# Changing an antibody Fv against a bacterial DUF2188 domain-containing protein

The target, a bacterial DUF2188 domain-containing protein: MSNTNDRMVYRRANGDWVNKKNGSSRASSVHDTQAGAIDAARANLIHQGGGELTTKGRNGRIRSKDTIGGGNDPCPPRDKEH

The starting Fv, numbered sequentially along each chain: VH: QVQLVQSGAEVKKPGSSVKVSCKASGGTFSNSEISWVRQAPGQGLEWMGWIDLYDGDTNYAQKFQGRVIITADESSNTAYMELNSLKSEDTAVYYCAKLTLVYSLEEDEDSDILSIIWGQGTMVTVSS VL: DIVLTQTPLSLPVSLGDQASISCRSSQSAPSSYIAGSIHWYLQKPGQSPKLLIYKISNRASGVPDRFSGSGSGTDFTLKISRVEAEDLGVYFCSQRSKSSPLTFGAGTKLELK

Computed backbone of the complex, before any changes:
């Protein structure tokens, strides 16, 4: 079941990486790198009592879905490439 | 191949509003940013704001905050810039620019190609 | 906010000259990714601007190899190895970051002596 805290990390056309709460009209934070946006999204979810973090790659495809505050997703996308 | 076609020139009185359109033809409208940039006669480029076409978020230059509204209609592939409470110093050519990243699945982020296509410009003259 | 200082503001040349245009930023610009990097544009007389160089040194599609960009940190340069008549116009640099507005330099007018 979806959590009202769930978040997405994605890249804008200008190259910025966005941390955004699902359903929000505004980004929570914007970063130069995907890693920075992921770190911010995880911190937000931990503070807010947990939820799911969906991360998109440069191409806009879903790269991972991680459960935060109730455990981490066991298979992040970077592990798949190596 | 990708073109941005803007609405025609406008003559406006002080205190009125103008809404300039920017229609994209060719290529994908989504996953792009539309920026609005103006150029007063004999002057440089002044950024007004942008809209991200994927998430609809906007960012406005502080100078124009409260006077400018940037919107987009995905069904018509058209972005709009509305500038309210016009003054004579708003006389300028108004440009839209569409920014897109083109990527390769086999390369890292620093191999992405930035594409920026500019519209032809719309002259807005504000005079008594 | 980011401040971009271009020098010179006017650059008179003869055709065939090498030209060099400077853009200095109040904020460091990355070379390895597009967010926050330096881009260059040419606005020919009577035309809209067109992207020339992105991410400091990458030529946009269709840009001749006589154009090159370089720099690091806060100091960036656009060079033209042999100026042709079609290169005349105003050159702008730009930069943005996540917390700053998009900033343009004041422009450098490349014109015939």
């Amino acid at each position: 079941m979806s959590n009202t805290n769930d978040r997405m990390v994605y890249r804008r056309a200008n190259g910025d990486w966005v941390n955004k709460k699902n359903g929000s009209s505004r980004a929570s934070s914007v970063h130069d790198t995907q890693a920075g946006a992921i770190d911010a999204a995880r911190a937000n979810l931990i503070h807010q009592g947990g939820g799911e973090l969906t991360t998109k790659g440069r191409n806009g495809r879903i790269r991972s879905k991680d459960t935060i505050g109730g455990g981490n997703d066991p298979c992040p996308p970077r592990d798949k490439e190596h | 191949q990708v073109q941005l076609v803007q609405s025609g020139a406008e003559v406006k009185k002080p205190g009125s509003s103008v809404k300039v359109s920017c229609k994209a033809s060719g290529g994908t409208f989504s996953n792009s940013e539309i920026s609005w940039v103006r150029q007063a006669p004999g002057q440089g480029l002044e950024w007004m704001g942008w809209i991200d076409l994927y998430d609809g978020d906007t960012n406005y230059a502080q100078k124009f905050q409260g006077r400018v509204i940037i919107t987009a209609d995905e069904s018509s592939n058209t972005a709009y810039m509305e500038l309210n409470s016009l003054k004579s110093e708003d006389t300028a050519v108004y440009y839209c620019a569409k920014l897109t990243l083109v990527y390769s699945l086999e390369e890292d982020e620093d191999s992405d190609i930035l594409s920026i296509i500019w519209g032809q410009g719309t002259m807005v003259t504000v005079s008594s | 906010d980011i401040v971009l200082t271009q020098t010179p503001l006017s650059l008179p040349v003869s055709l065939g000259d090498q030209a060099s245009i400077s853009c200095r930023s109040s904020q460091s610009a990355p070379s390895s990714y597009i967010a926050g990097s330096i881009h260059w544009y040419l606005q020919k007389p009577g035309q809209s601007p067109k992207l020339l160089i992105y991410k400091i040194s990458n030529r946009a599609s269709g840009v001749p190899d006589r154009f090159s960009g370089s720099g690091s940190g806060t100091d960036f340069t656009l060079k033209i190895s042999r100026v042709e008549a079609e290169d005349l116009g105003v050159y702008f640099c730009s930069q943005r970051s996540k917390s700053s507005p998009l900033t343009f330099g004041a422009g450098t007018k490349l014109e015939l002596k």

All structures and binding outcomes here are computational predictions, not experimental measurements.

## Heavy-chain L99Q + light-chain G36Y

This variant ranks higher than the start and becomes the running best. In CDR-H3, leucine only grazes target A13, whereas glutamine's amide hydrogen-bonds to its backbone. In CDR-L1, tyrosine reaches where glycine cannot, packing against target D16 and hydrogen-bonding to it. Light-chain Y33 also gains bonds to the target backbone at G15 and H31. Either change could supply the benefit.

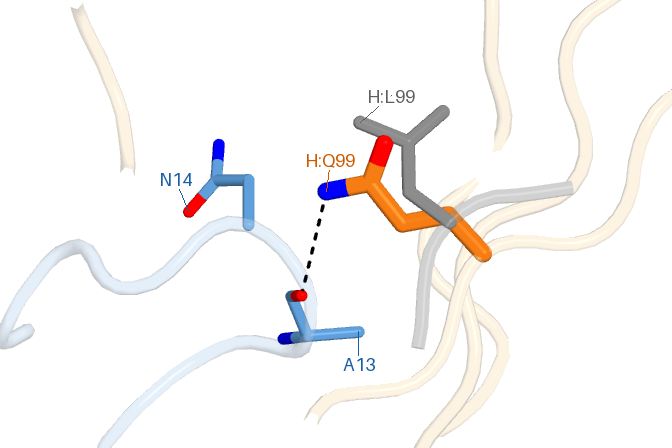
Heavy-chain L99Q beside target A13 and N14, with the old side chain gray, the new one orange and target residues blue. In every panel, a dashed line is a polar contact in that particular model; some don't hold up in repeat predictions, and the text doesn't count them.

## Heavy-chain D52F + Y54I + light-chain A35S

The calculation favors these changes, and all are kept. In CDR-H2, phenylalanine lies along target R12, A13 and N14, where aspartate reached only R12. Isoleucine still rests on target Y10 but gives up tyrosine's hydrogen bond to target K56. The light-chain serine adds a bond to the backbone of target N14. Fuller coverage of this target turn plausibly outweighs the loss.

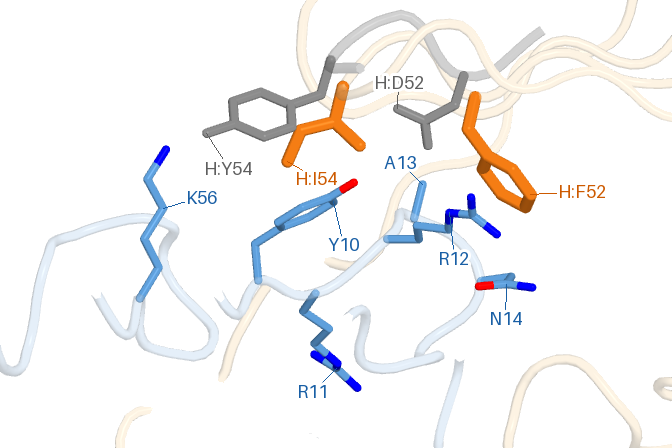
Heavy-chain D52F + Y54I with target Y10 through N14 and K56.

## Heavy-chain I54V + L101Y + light-chain Y36H

This combination ranks far below the running best. It alters the side chains that cover target Y10 and A13 and the tyrosine that bonds to target N14 and D16. No reliable placement emerges, so the new contacts and the responsible change are unknown.

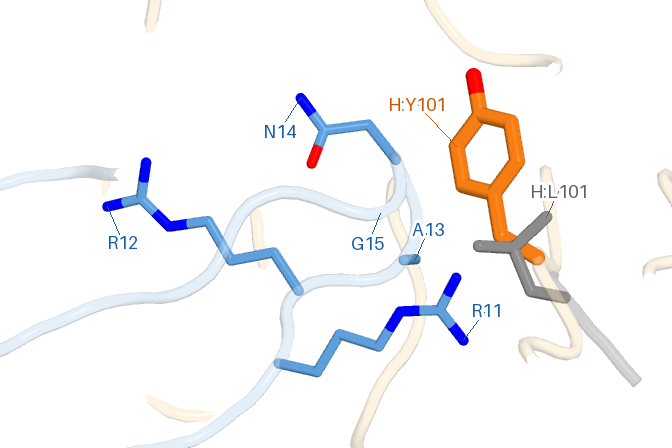
Heavy-chain L101Y, overlaid on the earlier pose, near target R11 through G15.

## Heavy-chain N31G + E109G + light-chain Y36F

These changes are strongly disfavored, and the complex cannot be modelled confidently. The glycines remove a CDR-H1 side chain bonded to the backbone of target R11 and a CDR-H3 side chain lying against target R58. Phenylalanine lacks the hydroxyl that tyrosine offered target N14 and D16. Any of these losses could matter.

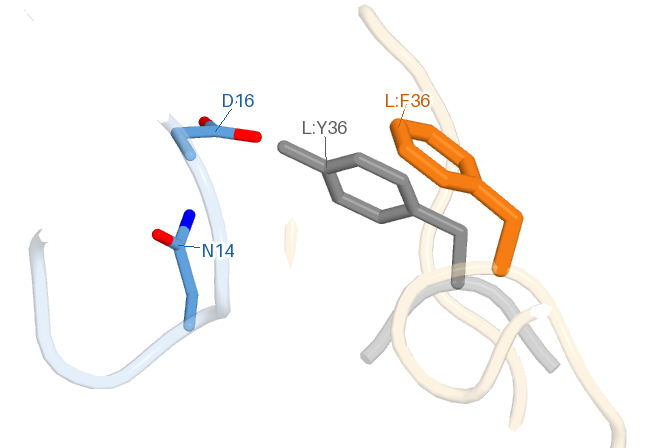
Light-chain Y36F, overlaid on the earlier pose, beside target N14 and D16.

## Heavy-chain I54P + D108L

The pair is predicted to diminish binding sharply, leaving no dependable pose. In the running best, isoleucine touches target Y10 and the aspartate's backbone bonds to target R58. Proline might distort CDR-H2, but that is conjecture.

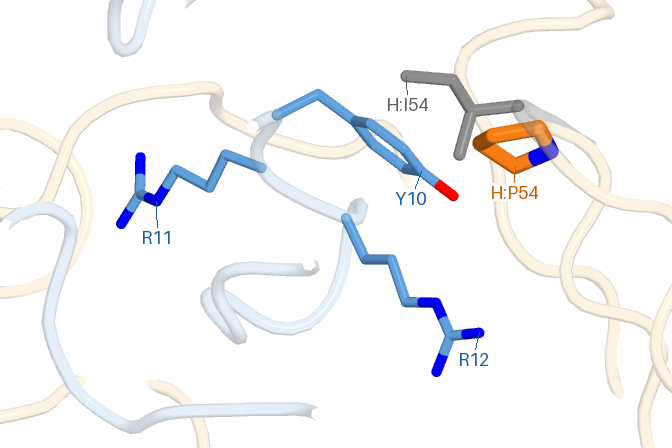
Heavy-chain I54P, overlaid on the earlier pose, near target Y10, R11 and R12.

## Heavy-chain S104N + E107F

The modelled interaction gets much weaker. Asparagine loses serine's faint contact with target R58. Phenylalanine merely brushes target R58 and R63, without glutamate's backbone hydrogen bond to R58. Removing an acid near these arginines may also cost electrostatic attraction.

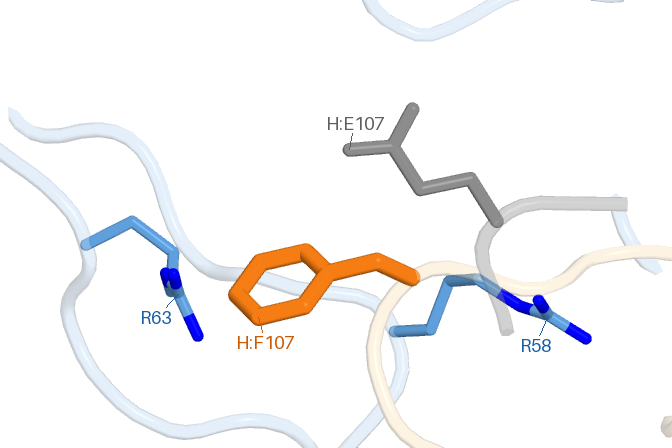
Heavy-chain E107F with target R58 and R63.

## Heavy-chain V102E + Y103V

Together these are predicted to boost binding, and both pass into the running best. Valine preserves tyrosine's packing against target R58 and N59, while heavy-chain L105 gains a backbone bond to R58. Heavy-chain position 102 makes no lasting contact before or after. CDR-H3 may settle better, or the added negative charge may suit the target's arginines from a distance.

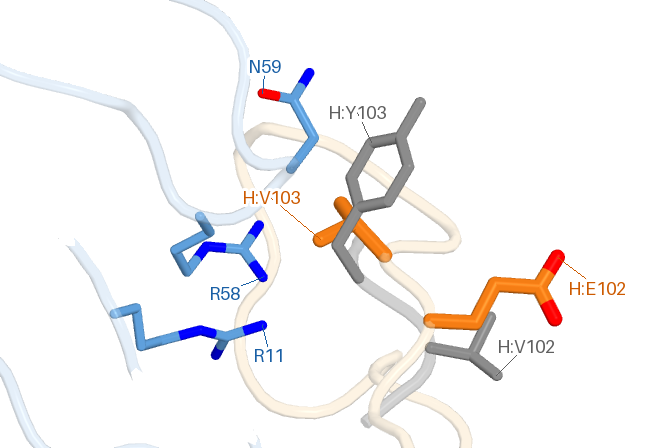
Heavy-chain V102E + Y103V with target R11, R58 and N59.

## Heavy-chain L105F + D108G

The ranking is essentially unchanged, so the running best stays. Neither new residue holds the target, and target R58 loses its backbone bonds from heavy-chain positions 105 and 106, along with packing from heavy-chain E109. These particular contacts appear dispensable.

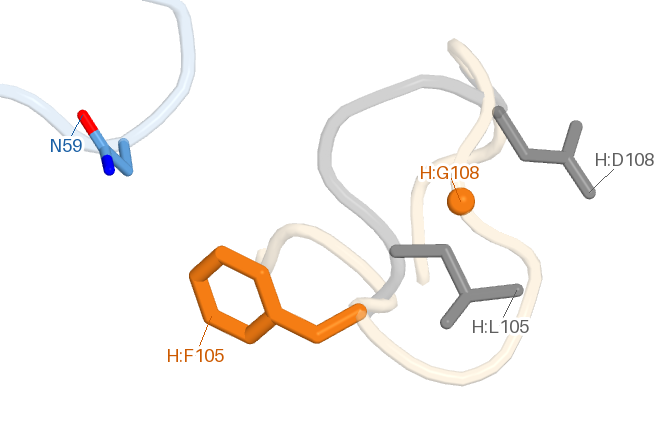
Heavy-chain L105F + D108G with target N59.

## Heavy-chain F52E + I54L + D108G

This variant ranks lower. Glutamate adds hydrogen bonds to target A13 and N14, leucine keeps contact with target Y10, and glycine's backbone bonds to target R58. However, the ring's packing on A13 disappears, as does the bond from heavy-chain N31 to target R11. The new bonds may not repay the cost of partly burying a carboxylate.

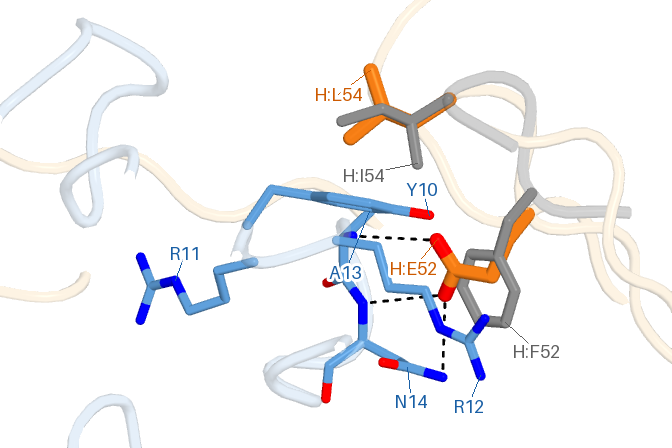
Heavy-chain F52E + I54L along target Y10 through N14.

## Heavy-chain N31I + I54Q

The calculation disfavors this pair. Asparagine bonds to the target backbone at R11 and A13, which isoleucine's side chain cannot do. Glutamine stays against target Y10 and makes its own bond to the R11 backbone, apparently without compensating.

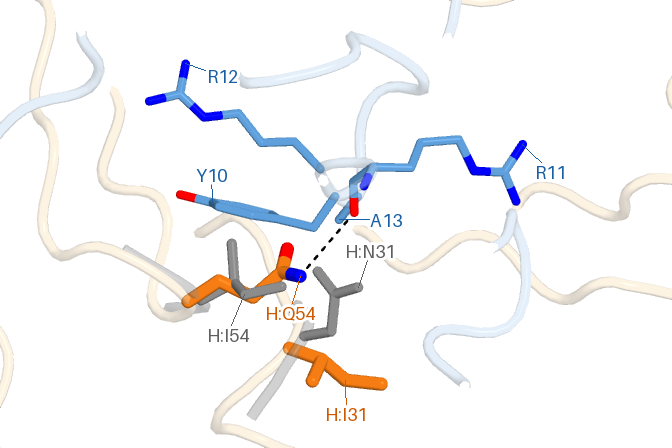
Heavy-chain N31I + I54Q along target Y10 through A13.

## Heavy-chain I54R + D55S + D108H

Predicted binding falls steeply, and no trustworthy pose is found. In the running best, heavy-chain D55 bonds to target Y10 and forms a salt bridge with target R12, whereas heavy-chain D108 hardly reaches the target. Removing acids while adding arginine probably suits this basic surface poorly.

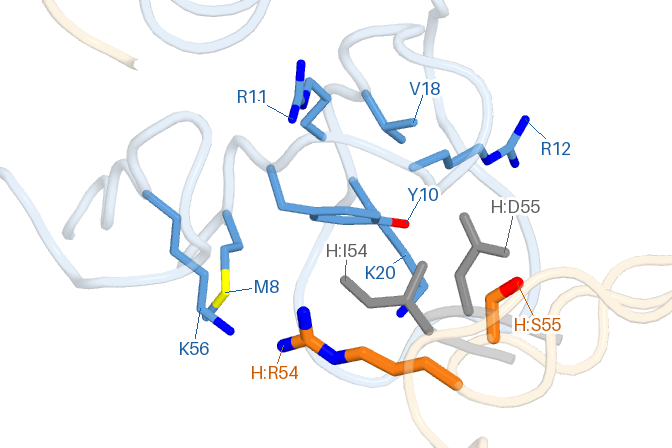
Heavy-chain I54R + D55S, overlaid on the earlier pose, near target Y10, R12, K20 and K56.

## Heavy-chain F52Y + V103Y

With both tyrosines, the modelled interaction gets weaker. Each retains the earlier packing and adds a hydrogen bond, to target N14 and N59 respectively. Meanwhile light-chain Y33 lets go of target G15 and D16, so the local gains may be paid for elsewhere.

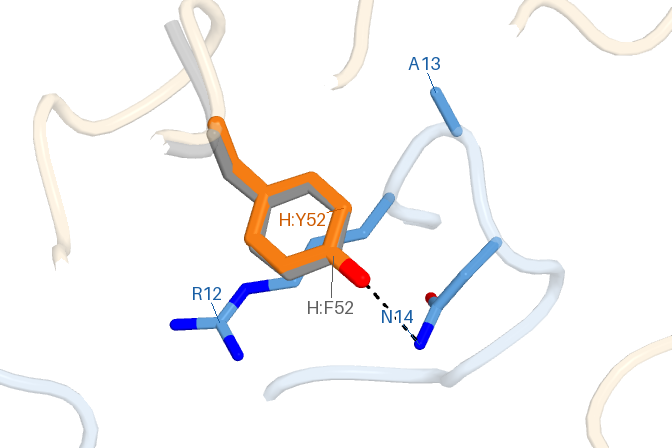
Heavy-chain F52Y against target R12, A13 and N14.

## Heavy-chain F52Y + light-chain S35Q

This pairing ranks below the running best. The heavy-chain tyrosine now covers only target R12. Glutamine, longer than serine, leaves target N14 for the backbone of target G15 and D32. Neighboring light-chain tyrosines gain contacts with target D32 and T33, suggesting an unhelpful shift away from the turn around N14.

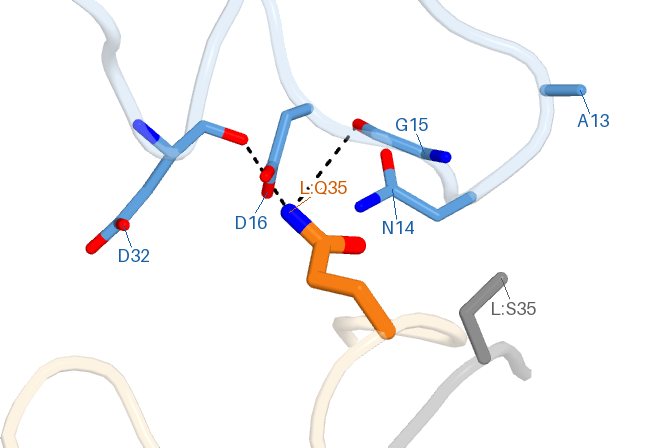
Light-chain S35Q with target A13 through D16 and D32.

## Heavy-chain I54Y + light-chain Y36G

Restoring these starting residues is strongly disfavored by the calculation. The heavy-chain tyrosine recovers its bond to target K56, but glycine abandons target D16 and light-chain Y33 loses target G15. Light-chain S35 takes up D16, seemingly an inadequate substitute. This fits a useful role for light-chain Y36, although the variant does not isolate it.

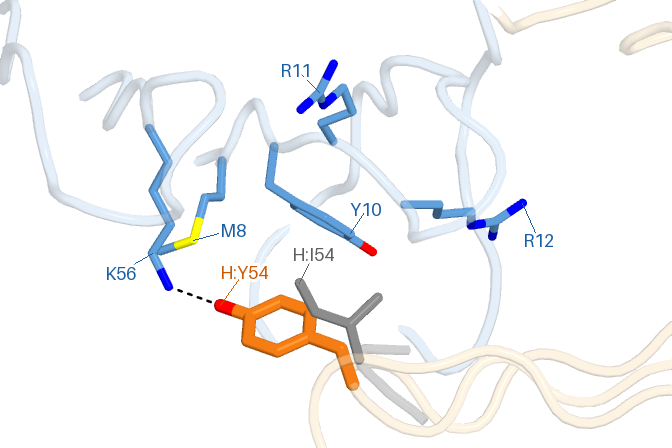
Heavy-chain I54Y near target Y10, R12 and K56.

## Heavy-chain D55Y + D57N

Replacing both CDR-H2 aspartates ranks far lower. Their salt bridges to target R12 vanish and the Fv sits differently, with tyrosine against target D39, A40 and A43 and asparagine disengaged. The acids probably help fix the binding orientation.

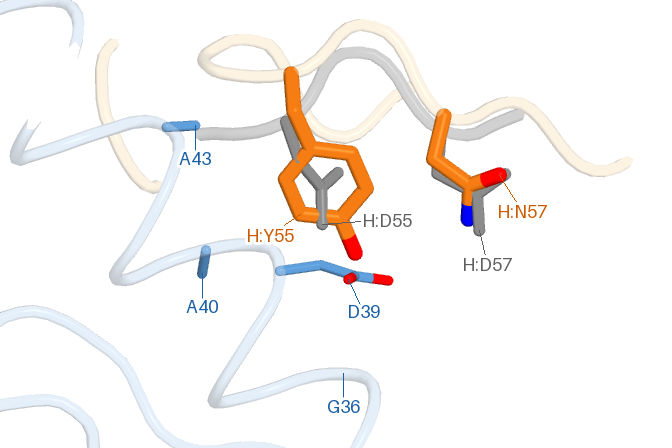
Heavy-chain D55Y + D57N near target D39, A40 and A43, with the old binder overlaid on the new pose.

## Heavy-chain D108G + E109R

This variant ranks about level with the running best and is not kept. Both positions lose touch with target R58, as do the backbones of heavy-chain L105 and E106. Even a charge reversal is tolerated here, so the CDR-H3 acids are unlikely to be equally important.

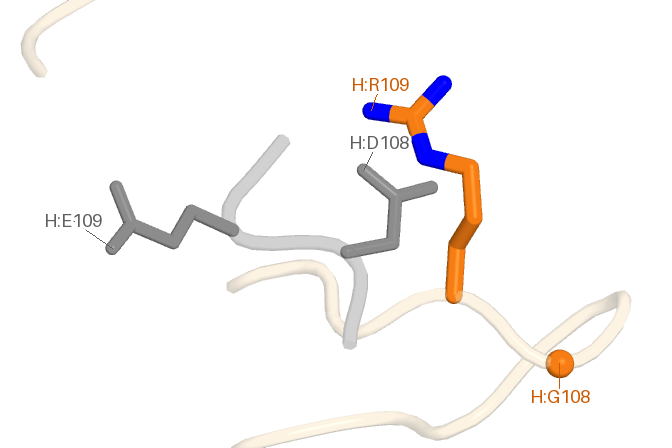
Heavy-chain D108G + E109R, with the old binder overlaid on the new pose and no target residue close enough to draw.

## Heavy-chain I54V + D112W

These changes are predicted to diminish binding greatly. Valine retains target Y10 and also touches target R12. Tryptophan lies against target R11 and R58 but cannot replace aspartate's salt bridges to them. Lost charge pairing is a likely cause, though valine may contribute.

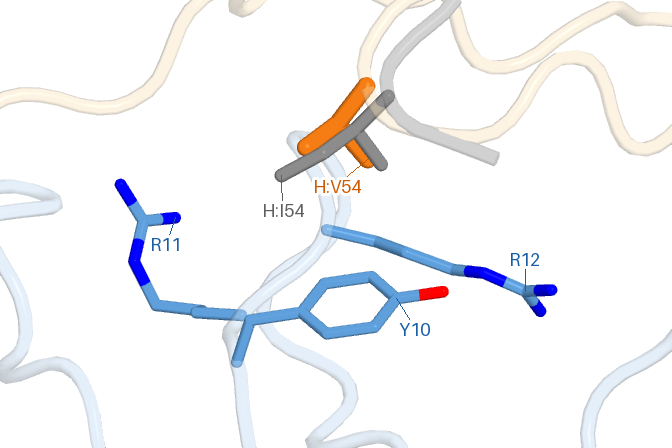
Heavy-chain I54V beside target Y10, R11 and R12.

## Heavy-chain I54R + light-chain Y33H + S35N

The modelled interaction becomes far weaker. Arginine still contacts target Y10 but brings positive charge close to target K56. Histidine only skims target N14, forfeiting tyrosine's bonds to target G15 and D16, and asparagine loses serine's bond to the N14 backbone. Repulsion and lost hydrogen bonds may both count.

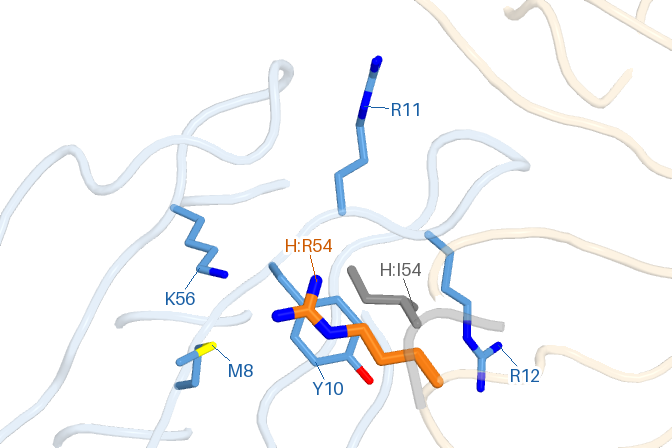
Heavy-chain I54R near target Y10, R12 and K56.

## The overall best and what the target wants

The best design carries heavy-chain D52F + Y54I + L99Q + V102E + Y103V and light-chain A35S + G36Y. It ranks far higher than the start, and its interface is predicted with moderate confidence.

Its sequence: VH: QVQLVQSGAEVKKPGSSVKVSCKASGGTFSNSEISWVRQAPGQGLEWMGWIFLIDGDTNYAQKFQGRVIITADESSNTAYMELNSLKSEDTAVYYCAKQTLEVSLEEDEDSDILSIIWGQGTMVTVSS VL: DIVLTQTPLSLPVSLGDQASISCRSSQSAPSSYISYSIHWYLQKPGQSPKLLIYKISNRASGVPDRFSGSGSGTDFTLKISRVEAEDLGVYFCSQRSKSSPLTFGAGTKLELK

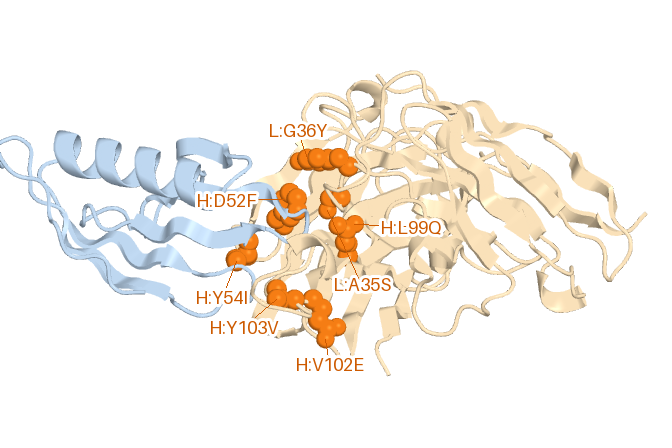
The final complex, with the target pale blue, the binder pale orange and side chains that differ from the start as orange spheres.

Because every variant combines changes, preferences at single positions are inferences. The predictions favor acids that pair directly with the target's arginines: heavy-chain D55 and D57 with target R12, and heavy-chain D112 with target R11 and R58. They favor nonpolar packing alongside, with heavy-chain F52 across target R12 to N14, heavy-chain I54 on target Y10, and heavy-chain V103 against target R58 and N59.

Along target R11 to D16, they favor neutral hydrogen-bonding side chains of suitable reach: amides at heavy-chain 31 and 99, a small serine at light-chain 35, and tyrosines at light-chain 33 and 36. Heavy-chain 105, 108 and 109 appear more permissive.

The predictions argue against removing the salt-bridging acids, placing positive charge near target K56, or trading established packing and light-chain contacts for extra hydrogen bonds.